Side-chain replacements in a minibinder against an acyl-CoA thioesterase

A tyrosine on a strand marks the middle of this site on the acyl-CoA thioesterase of a Myxococcales bacterium. Around it lie leucines, exposed backbone and a helix bearing acidic side chains. The starting binder has 79 residues and meets this surface with three helices.

Target sequence: MPFVHPMQVRFADTDAQGHMYFANYLTFCDEALAAYMRHIGVPWQALVESGVDMFYRGAKCDYRGSATFEETVSIETRISRIGESSVTSSYVMRDAAGEVLAEAELTSVCVDPKTRQKVRVPDALRDAVAGFEGTP

Starting binder: GGDESEEGALLYLQAFKYLRFLRNAENDPELRKALIERFKLVMGEEIKELKKAARETKDPNWRKAYEEIIEETEKVLNS

Predicted starting complex, target first:
């Protein structure tokens, strides 16, 4: 079963017309990924403490609709691909009625933050994703 | 086009991620200290590119987003 993260659209997330700012669709995905990582047992804090960071290197977002203040959106989140140093996460954001608001894909690269050089995706993350997703 | 630059959006998201980590660590001083050090390491050079994105964007909503996150980022960098 897919991982689904609910988030309520807050007043600060919306423009004067009550529609969610486009930048916040991406930040909602980032929050959903953090929740996903906690769920599979590899929270962001553990990666940061181990000396590895994940830098965003690609973003695609197909915006189809608008969320409004106090609406709860559902963010279906999965890690859809793991390469040597890269991780791709995919998102489907839906309103309370189940209508698709956005589809997004974020690509991250594992780096040593001191040198900015790519490092291999840690085995702890690779194994946790494989255990949760089957075969990403 | 008229779309916001991918590089600007990615830097915004990177800063947002770390600012969220700091907020979530508000009641854990040791974790917060470690996260501030990491934030400075990660974002210390990248803030110049955020400021460039804020100057270059043609989208007023993205400009507001950049300006707000730059302000929050500078508070941490100067702490």
């Amino acid at each position: 079963m897919p991982f689904v993260h609910p988030m309520q659209v807050r007043f600060a997330d919306t423009d004067a017309q009550g529609h969610m700012y486009f930048a916040n669709y991406l930040t909602f995905c980032d929050e959903a990924l953090a929740a996903y990582m906690r769920h599979i047992g590899v929270p962001w804090q553990a990666l940061v403490e181990s000396g590895v960071d994940m830098f965003y290197r690609g973003a695609k977002c197909d915006y189809r609709g608008s969320a409004t203040f106090e609406e709860t959106v559902s963010i279906e989140t999965r890690i859809s691909r793991i390469g040597e140093s890269s991780v791709t996460s995919s998102y489907v954001m839906r309103d309370a009625a189940g209508e698709v608001l956005a589809e997004a894909e974020l690509t991250s690269v594992c780096v040593d933050p001191k040198t900015r050089q790519k490092v291999r995706v840690p085995d702890a993350l690779r194994d946790a994703v494989a255990g949760f997703e089957g075969t990403p | 086009g008229g779309d916001e630059s991918e590089e600007g959006a990615l830097l915004y998201l990177q800063a947002f991620k770390y600012l969220r980590f700091l907020r979530n660590a508000e009641n854990d001083p040791e974790l917060r200290k470690a996260l501030i050090e990491r934030f400075k390491l990660v974002m210390g050079e990248e803030i110049k590119e955020l400021k460039k994105a804020a100057r270059e964007t043609k989208d007023p909503n993205w400009r507001k987003a950049y300006e707000e996150i730059i302000e929050e980022t500078e508070k941490v960098l100067n702490s």

All structures and binding outcomes here are computed, and none has been tested by experiment. Each round makes one or more replacements in the incumbent, the best binder so far, and only improvements are carried forward.

The predicted binding call for Glu6His, in the first helix, is essentially no change. Histidine keeps the hydrogen bond to the backbone of target Ala59 and adds some packing there, suggesting that either polar side chain can serve.

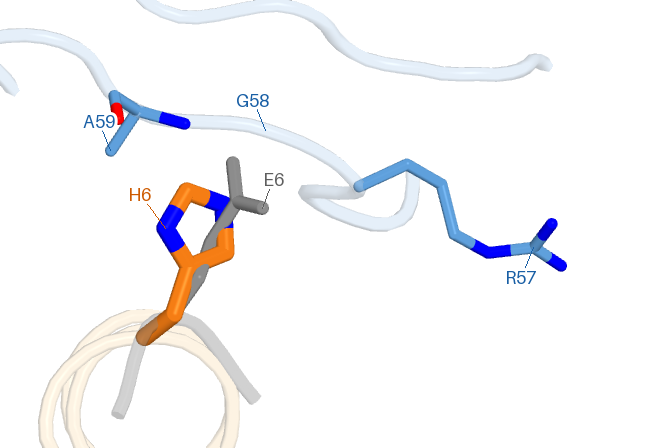
Glu6His near target Arg57, Gly58 and Ala59, with the old side chain gray, the new one orange and target residues blue. Dashes in these pictures mark polar contacts in a single prediction; the discussion ignores those that don't recur across predictions.

In this model, Leu10Ala with Lys17Phe appears to leave the binder far worse at binding. Alanine still lies against target Tyr56, Arg57 and Gly58. Phenylalanine reaches target Trp44 but gives up lysine's salt bridge to target Asp53 and hydrogen bond to the Met54 backbone, while the binder's second helix loses backbone hydrogen bonds to target Arg116. The missing polar contacts are a plausible cause, although the two replacements cannot be separated.

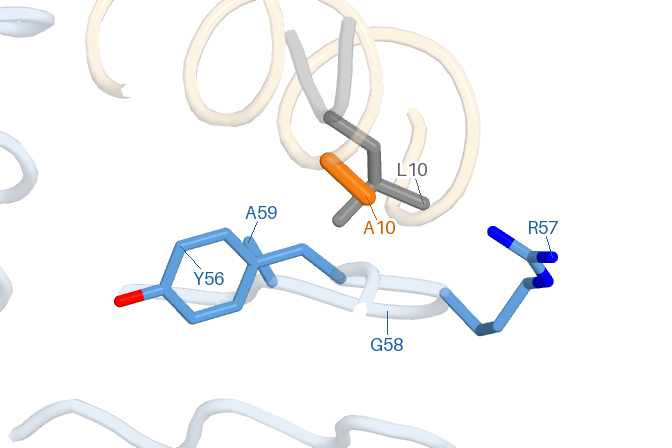
Leu10Ala beside target Tyr56, Arg57 and Gly58.

With Leu10Phe and Lys64Ile together, predicted affinity holds. Phenylalanine covers the same stretch of target strand as leucine, while isoleucine, in the third helix, drops the hydrogen bond to target Tyr21. That bond may be dispensable, or offset by a new salt bridge between binder Glu46 and target Arg57.

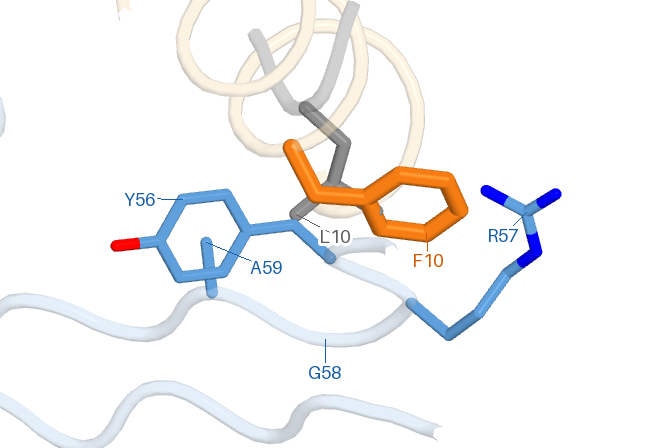
Leu10Phe beside target Tyr56, Arg57 and Gly58.

In the Leu13Arg variant, the binder's modelled hold on the target is far weaker. This first-helix leucine nestles among target Leu26, Thr27, Tyr56 and Leu106, a largely nonpolar pocket that probably cannot accommodate a long, charged side chain. The variant cannot be placed reliably, so its contacts are unknown.

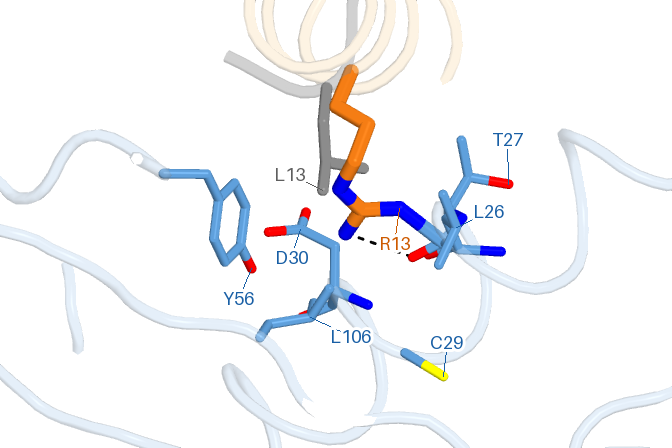
Leu13Arg with target Leu26, Thr27, Tyr56 and Leu106.

The computed binding call for Lys17Gln is a loss. Glutamine hydrogen-bonds to target Asp30 and touches Tyr56, but abandons the links to target Asp53 and the Met54 backbone. Phenylalanine also lost these, which suggests that the position needs lysine's reach and positive charge.

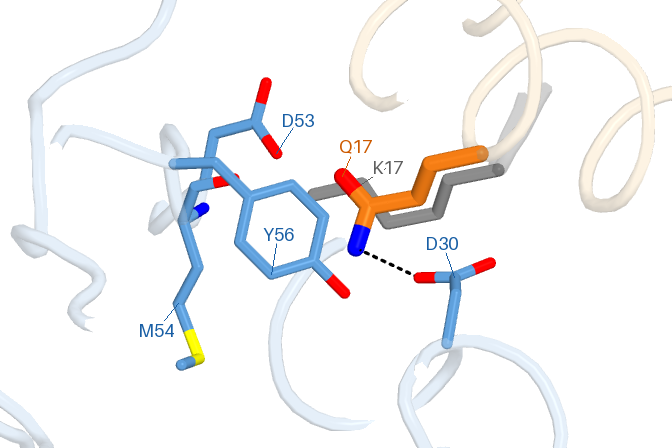
Lys17Gln among target Asp30, Asp53, Met54 and Tyr56.

Arg20Leu appears, in this model, to leave the binder worse at binding. Leucine still rests against target Glu31 but cannot form arginine's salt bridge with target Asp30. The acidic target helix seems to reward a complementary charge more than packing alone.

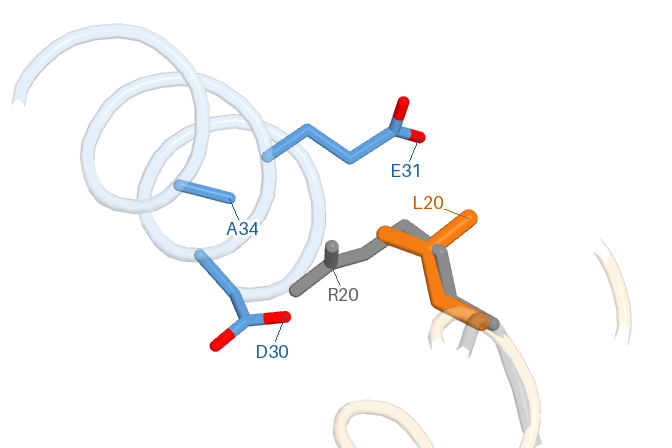
Arg20Leu facing target Asp30, Glu31 and Ala34.

After Tyr18Gln, predicted affinity stays about level. Glutamine preserves the hydrogen bond to target Asp53 without the ring's packing, so the aromatic surface probably contributes little here.

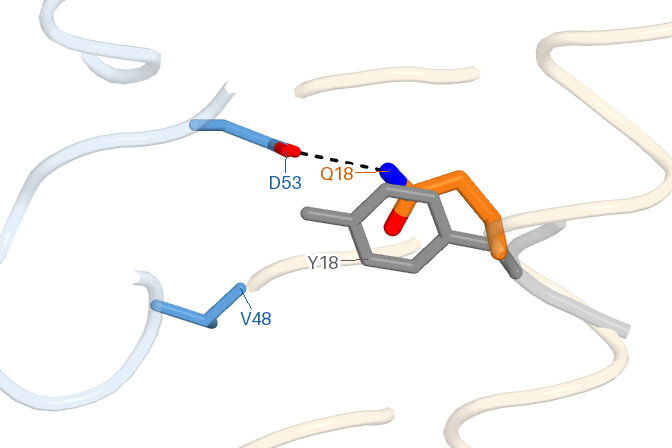
Tyr18Gln near target Val48 and Asp53.

In the Arg38Lys variant, altered in the second helix, the binder's predicted hold is weaker. Lysine retains the charge and the packing against target Val48 and Pro113, but loses the hydrogen bond to the Val48 backbone. Arginine's longer, branched end presumably places a donor where lysine does not.

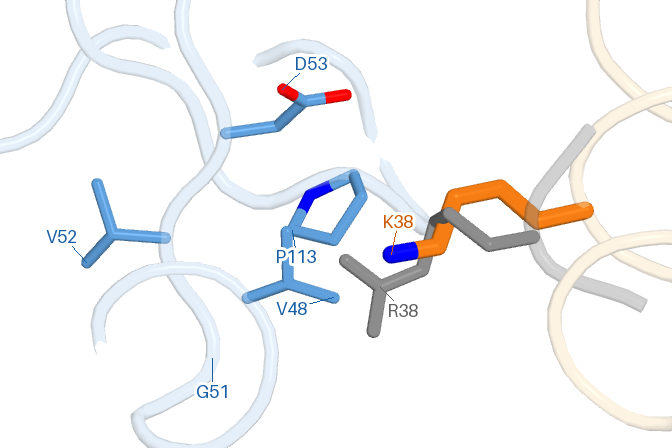
Binder Arg38Lys near target Val48, Asp53 and Pro113.

The modelled binding call for Ala65Leu, in the third helix, is no appreciable change. Both side chains only graze target Ala23, so the added bulk apparently finds nothing useful to fill.

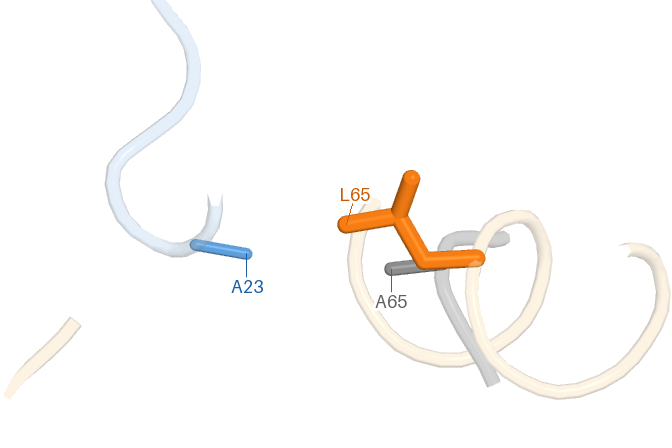
Ala65Leu near target Ala23.

In this model, Gln14Tyr leaves the binder no better or worse at binding. Tyrosine stays against target Phe55 but exchanges a hydrogen bond to the target Tyr56 backbone for one to Asp53. Target Asp53 switches its salt bridge from binder Lys17 to binder Arg38, and the binder's backbone hydrogen bonds to target Arg116 disappear. Gains and losses seem to cancel.

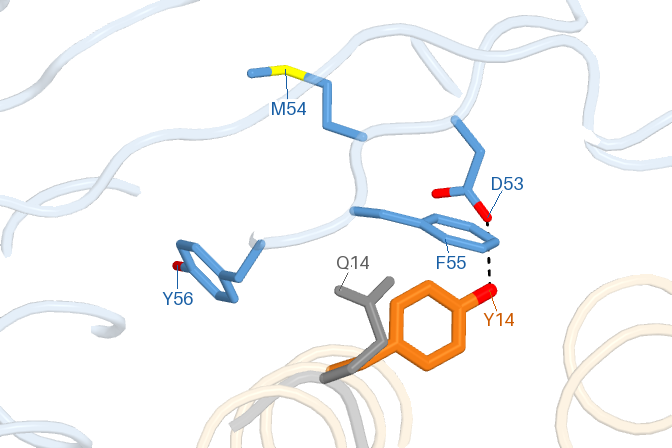
Gln14Tyr along target Asp53, Met54, Phe55 and Tyr56.

As a result of Phe16Tyr, predicted affinity increases. The ring keeps its place against target Thr27, Asp30 and Glu31, and the new hydroxyl hydrogen-bonds to Glu31. Tyrosine likely suits this acidic surface because it adds a donor without sacrificing packing. This variant becomes the incumbent.

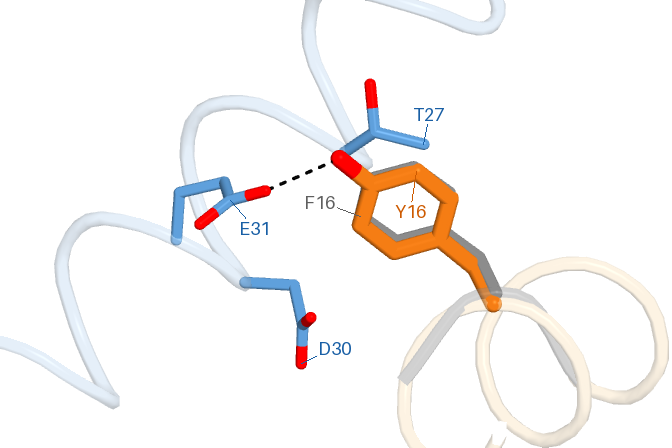
Phe16Tyr against target Thr27, Asp30 and Glu31.

In the Leu13Phe variant, the binder's computed hold is far weaker. Phenylalanine still meets target Leu26, Thr27 and Tyr56 but no longer touches Leu106 or Asp30, and binder Glu6 loses its bond to target Ala59. Taken with the arginine result, this suggests a pocket that selects for size and shape as well as hydrophobicity.

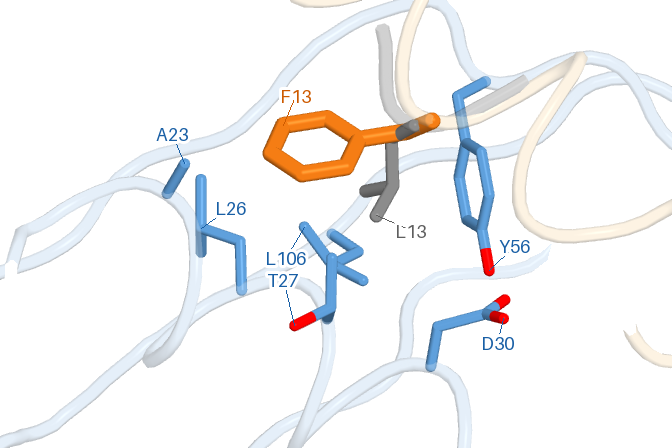
Leu13Phe with target Leu26, Thr27, Tyr56 and Leu106.

The predicted binding call for Ala34Leu with Asn61Gln is a gain. In the second helix, leucine reaches target Val48 and Glu49, where alanine had no lasting contact. In the third, glutamine stays against target Tyr21 and adds a hydrogen bond to the Phe22 backbone. Either longer side chain could be responsible, and both pass into the incumbent.

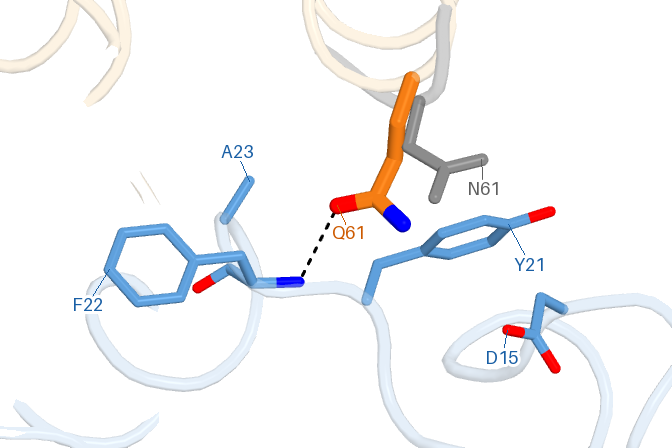
Asn61Gln near target Asp15, Tyr21 and Phe22.

In this model, Asn24Glu appears to make the binder better at binding. The asparagine, late in the first helix, had no consistent partner, whereas glutamate forms a salt bridge with target Arg38 and both touches and hydrogen-bonds to target Trp44. These contacts seem to outweigh the nearby like charge of target Glu31, and the replacement is kept.

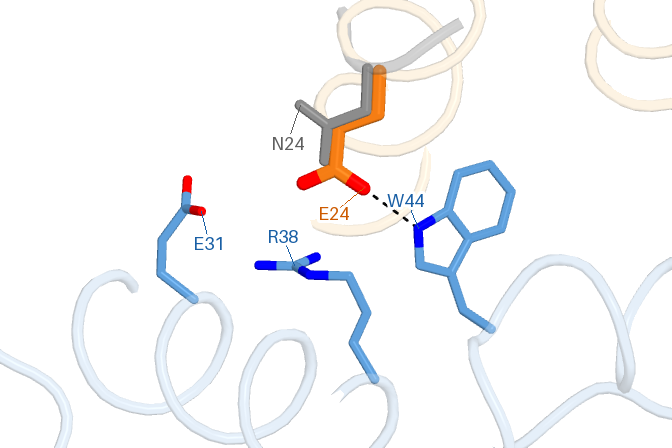
Asn24Glu among target Glu31, Arg38 and Trp44.

As a result of the paired reversions Tyr16Phe and Glu24Asn, predicted affinity decreases. The hydroxyl's bond to target Glu31 disappears, as do the glutamate's links to target Arg38 and Trp44 and a salt bridge from binder Arg23 to target Glu31. The loss cannot be apportioned, but it agrees with the earlier separate gains.

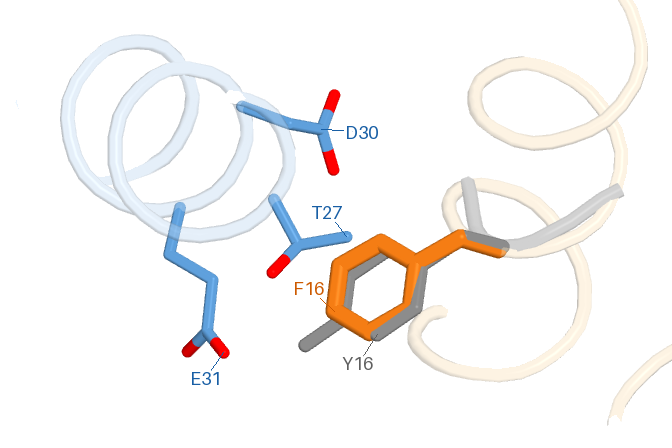
Tyr16Phe against target Thr27, Asp30 and Glu31.

In the Gly8Ala variant, the binder's modelled hold is essentially unchanged. Neither residue keeps contact with the target, and alanine's greater preference for helices brings no evident benefit.

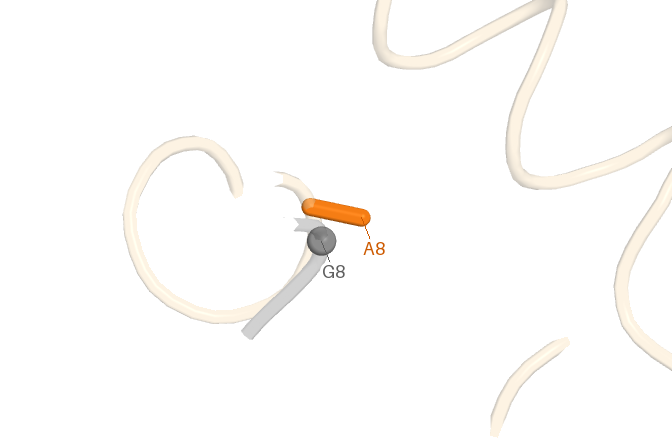
Gly8Ala, with no target residue close enough to draw.

The computed binding call for Leu10Lys is no real change. Lysine lies along target Tyr56 and Arg57, presumably through its aliphatic stem, and leaves target Gly58, which binder Glu6 now touches. The position appears to tolerate quite different side chains.

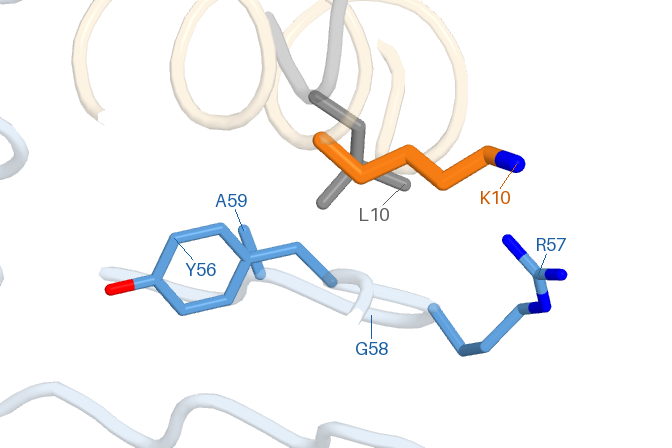
Leu10Lys beside target Tyr56, Arg57 and Gly58.

In this model, Tyr16Leu with Trp62Phe leaves the binder far worse at binding. Leucine retains only target Thr27, losing Asp30 and Glu31, while phenylalanine in the third helix keeps target Ala23 but trades Leu26 for Phe22. Binder Tyr12 also loses target Ala23 and Thr27, and binder Leu13 loses target Thr27. The smaller side chains may loosen packing along this whole target helix, though neither can be blamed alone.

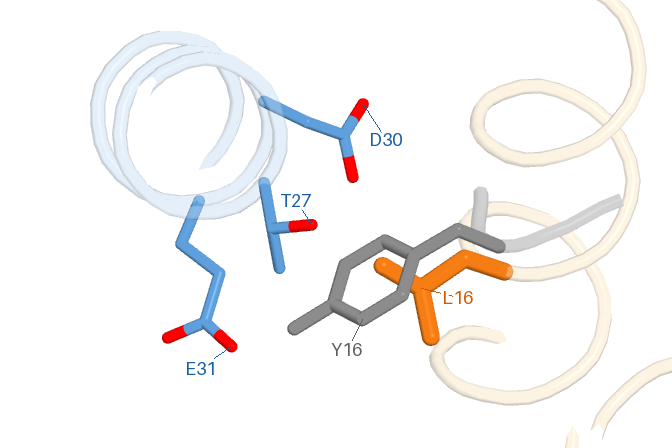
Tyr16Leu against target Thr27, Asp30 and Glu31.

The best design overall carries Phe16Tyr, Asn24Glu, Ala34Leu and Asn61Gln. It is predicted to bind far better than the starting binder, and its interface is modelled with confidence. The packing of binder Leu34 and the hydrogen bond of binder Gln61 do not persist in this structure, so the reason for that pair's gain remains uncertain.

Final binder: GGDESEEGALLYLQAYKYLRFLREAENDPELRKLLIERFKLVMGEEIKELKKAARETKDPQWRKAYEEIIEETEKVLNS

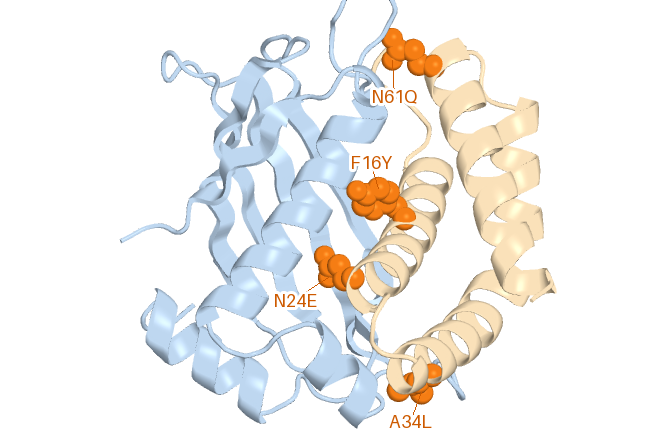
The final complex, with the target pale blue, the binder pale orange and side chains that differ from the start as orange spheres.

The predictions favor a binder whose first helix carries most of the interface. Binder Leu13 fits the pocket beside target Tyr56, and binder Tyr16 supplies a ring and a donor for target Glu31. Around them, complementary charges are preferred: binder Lys17 for target Asp53, binder Arg20 for target Asp30, and binder Glu24 for target Arg38. On the other helices, the predictions favor binder Arg38 for its bond to the target Val48 backbone, Leu34 and Gln61 as a pair, and, less certainly, Trp62.

Binder positions 6, 8, 10, 14, 18, 64 and 65 accept at least one alternative with little predicted effect. The changes to avoid are charge or aromatic bulk at binder position 13, loss of positive charge at 17 or 20, lysine at 38, and smaller side chains at 16 and 62 together.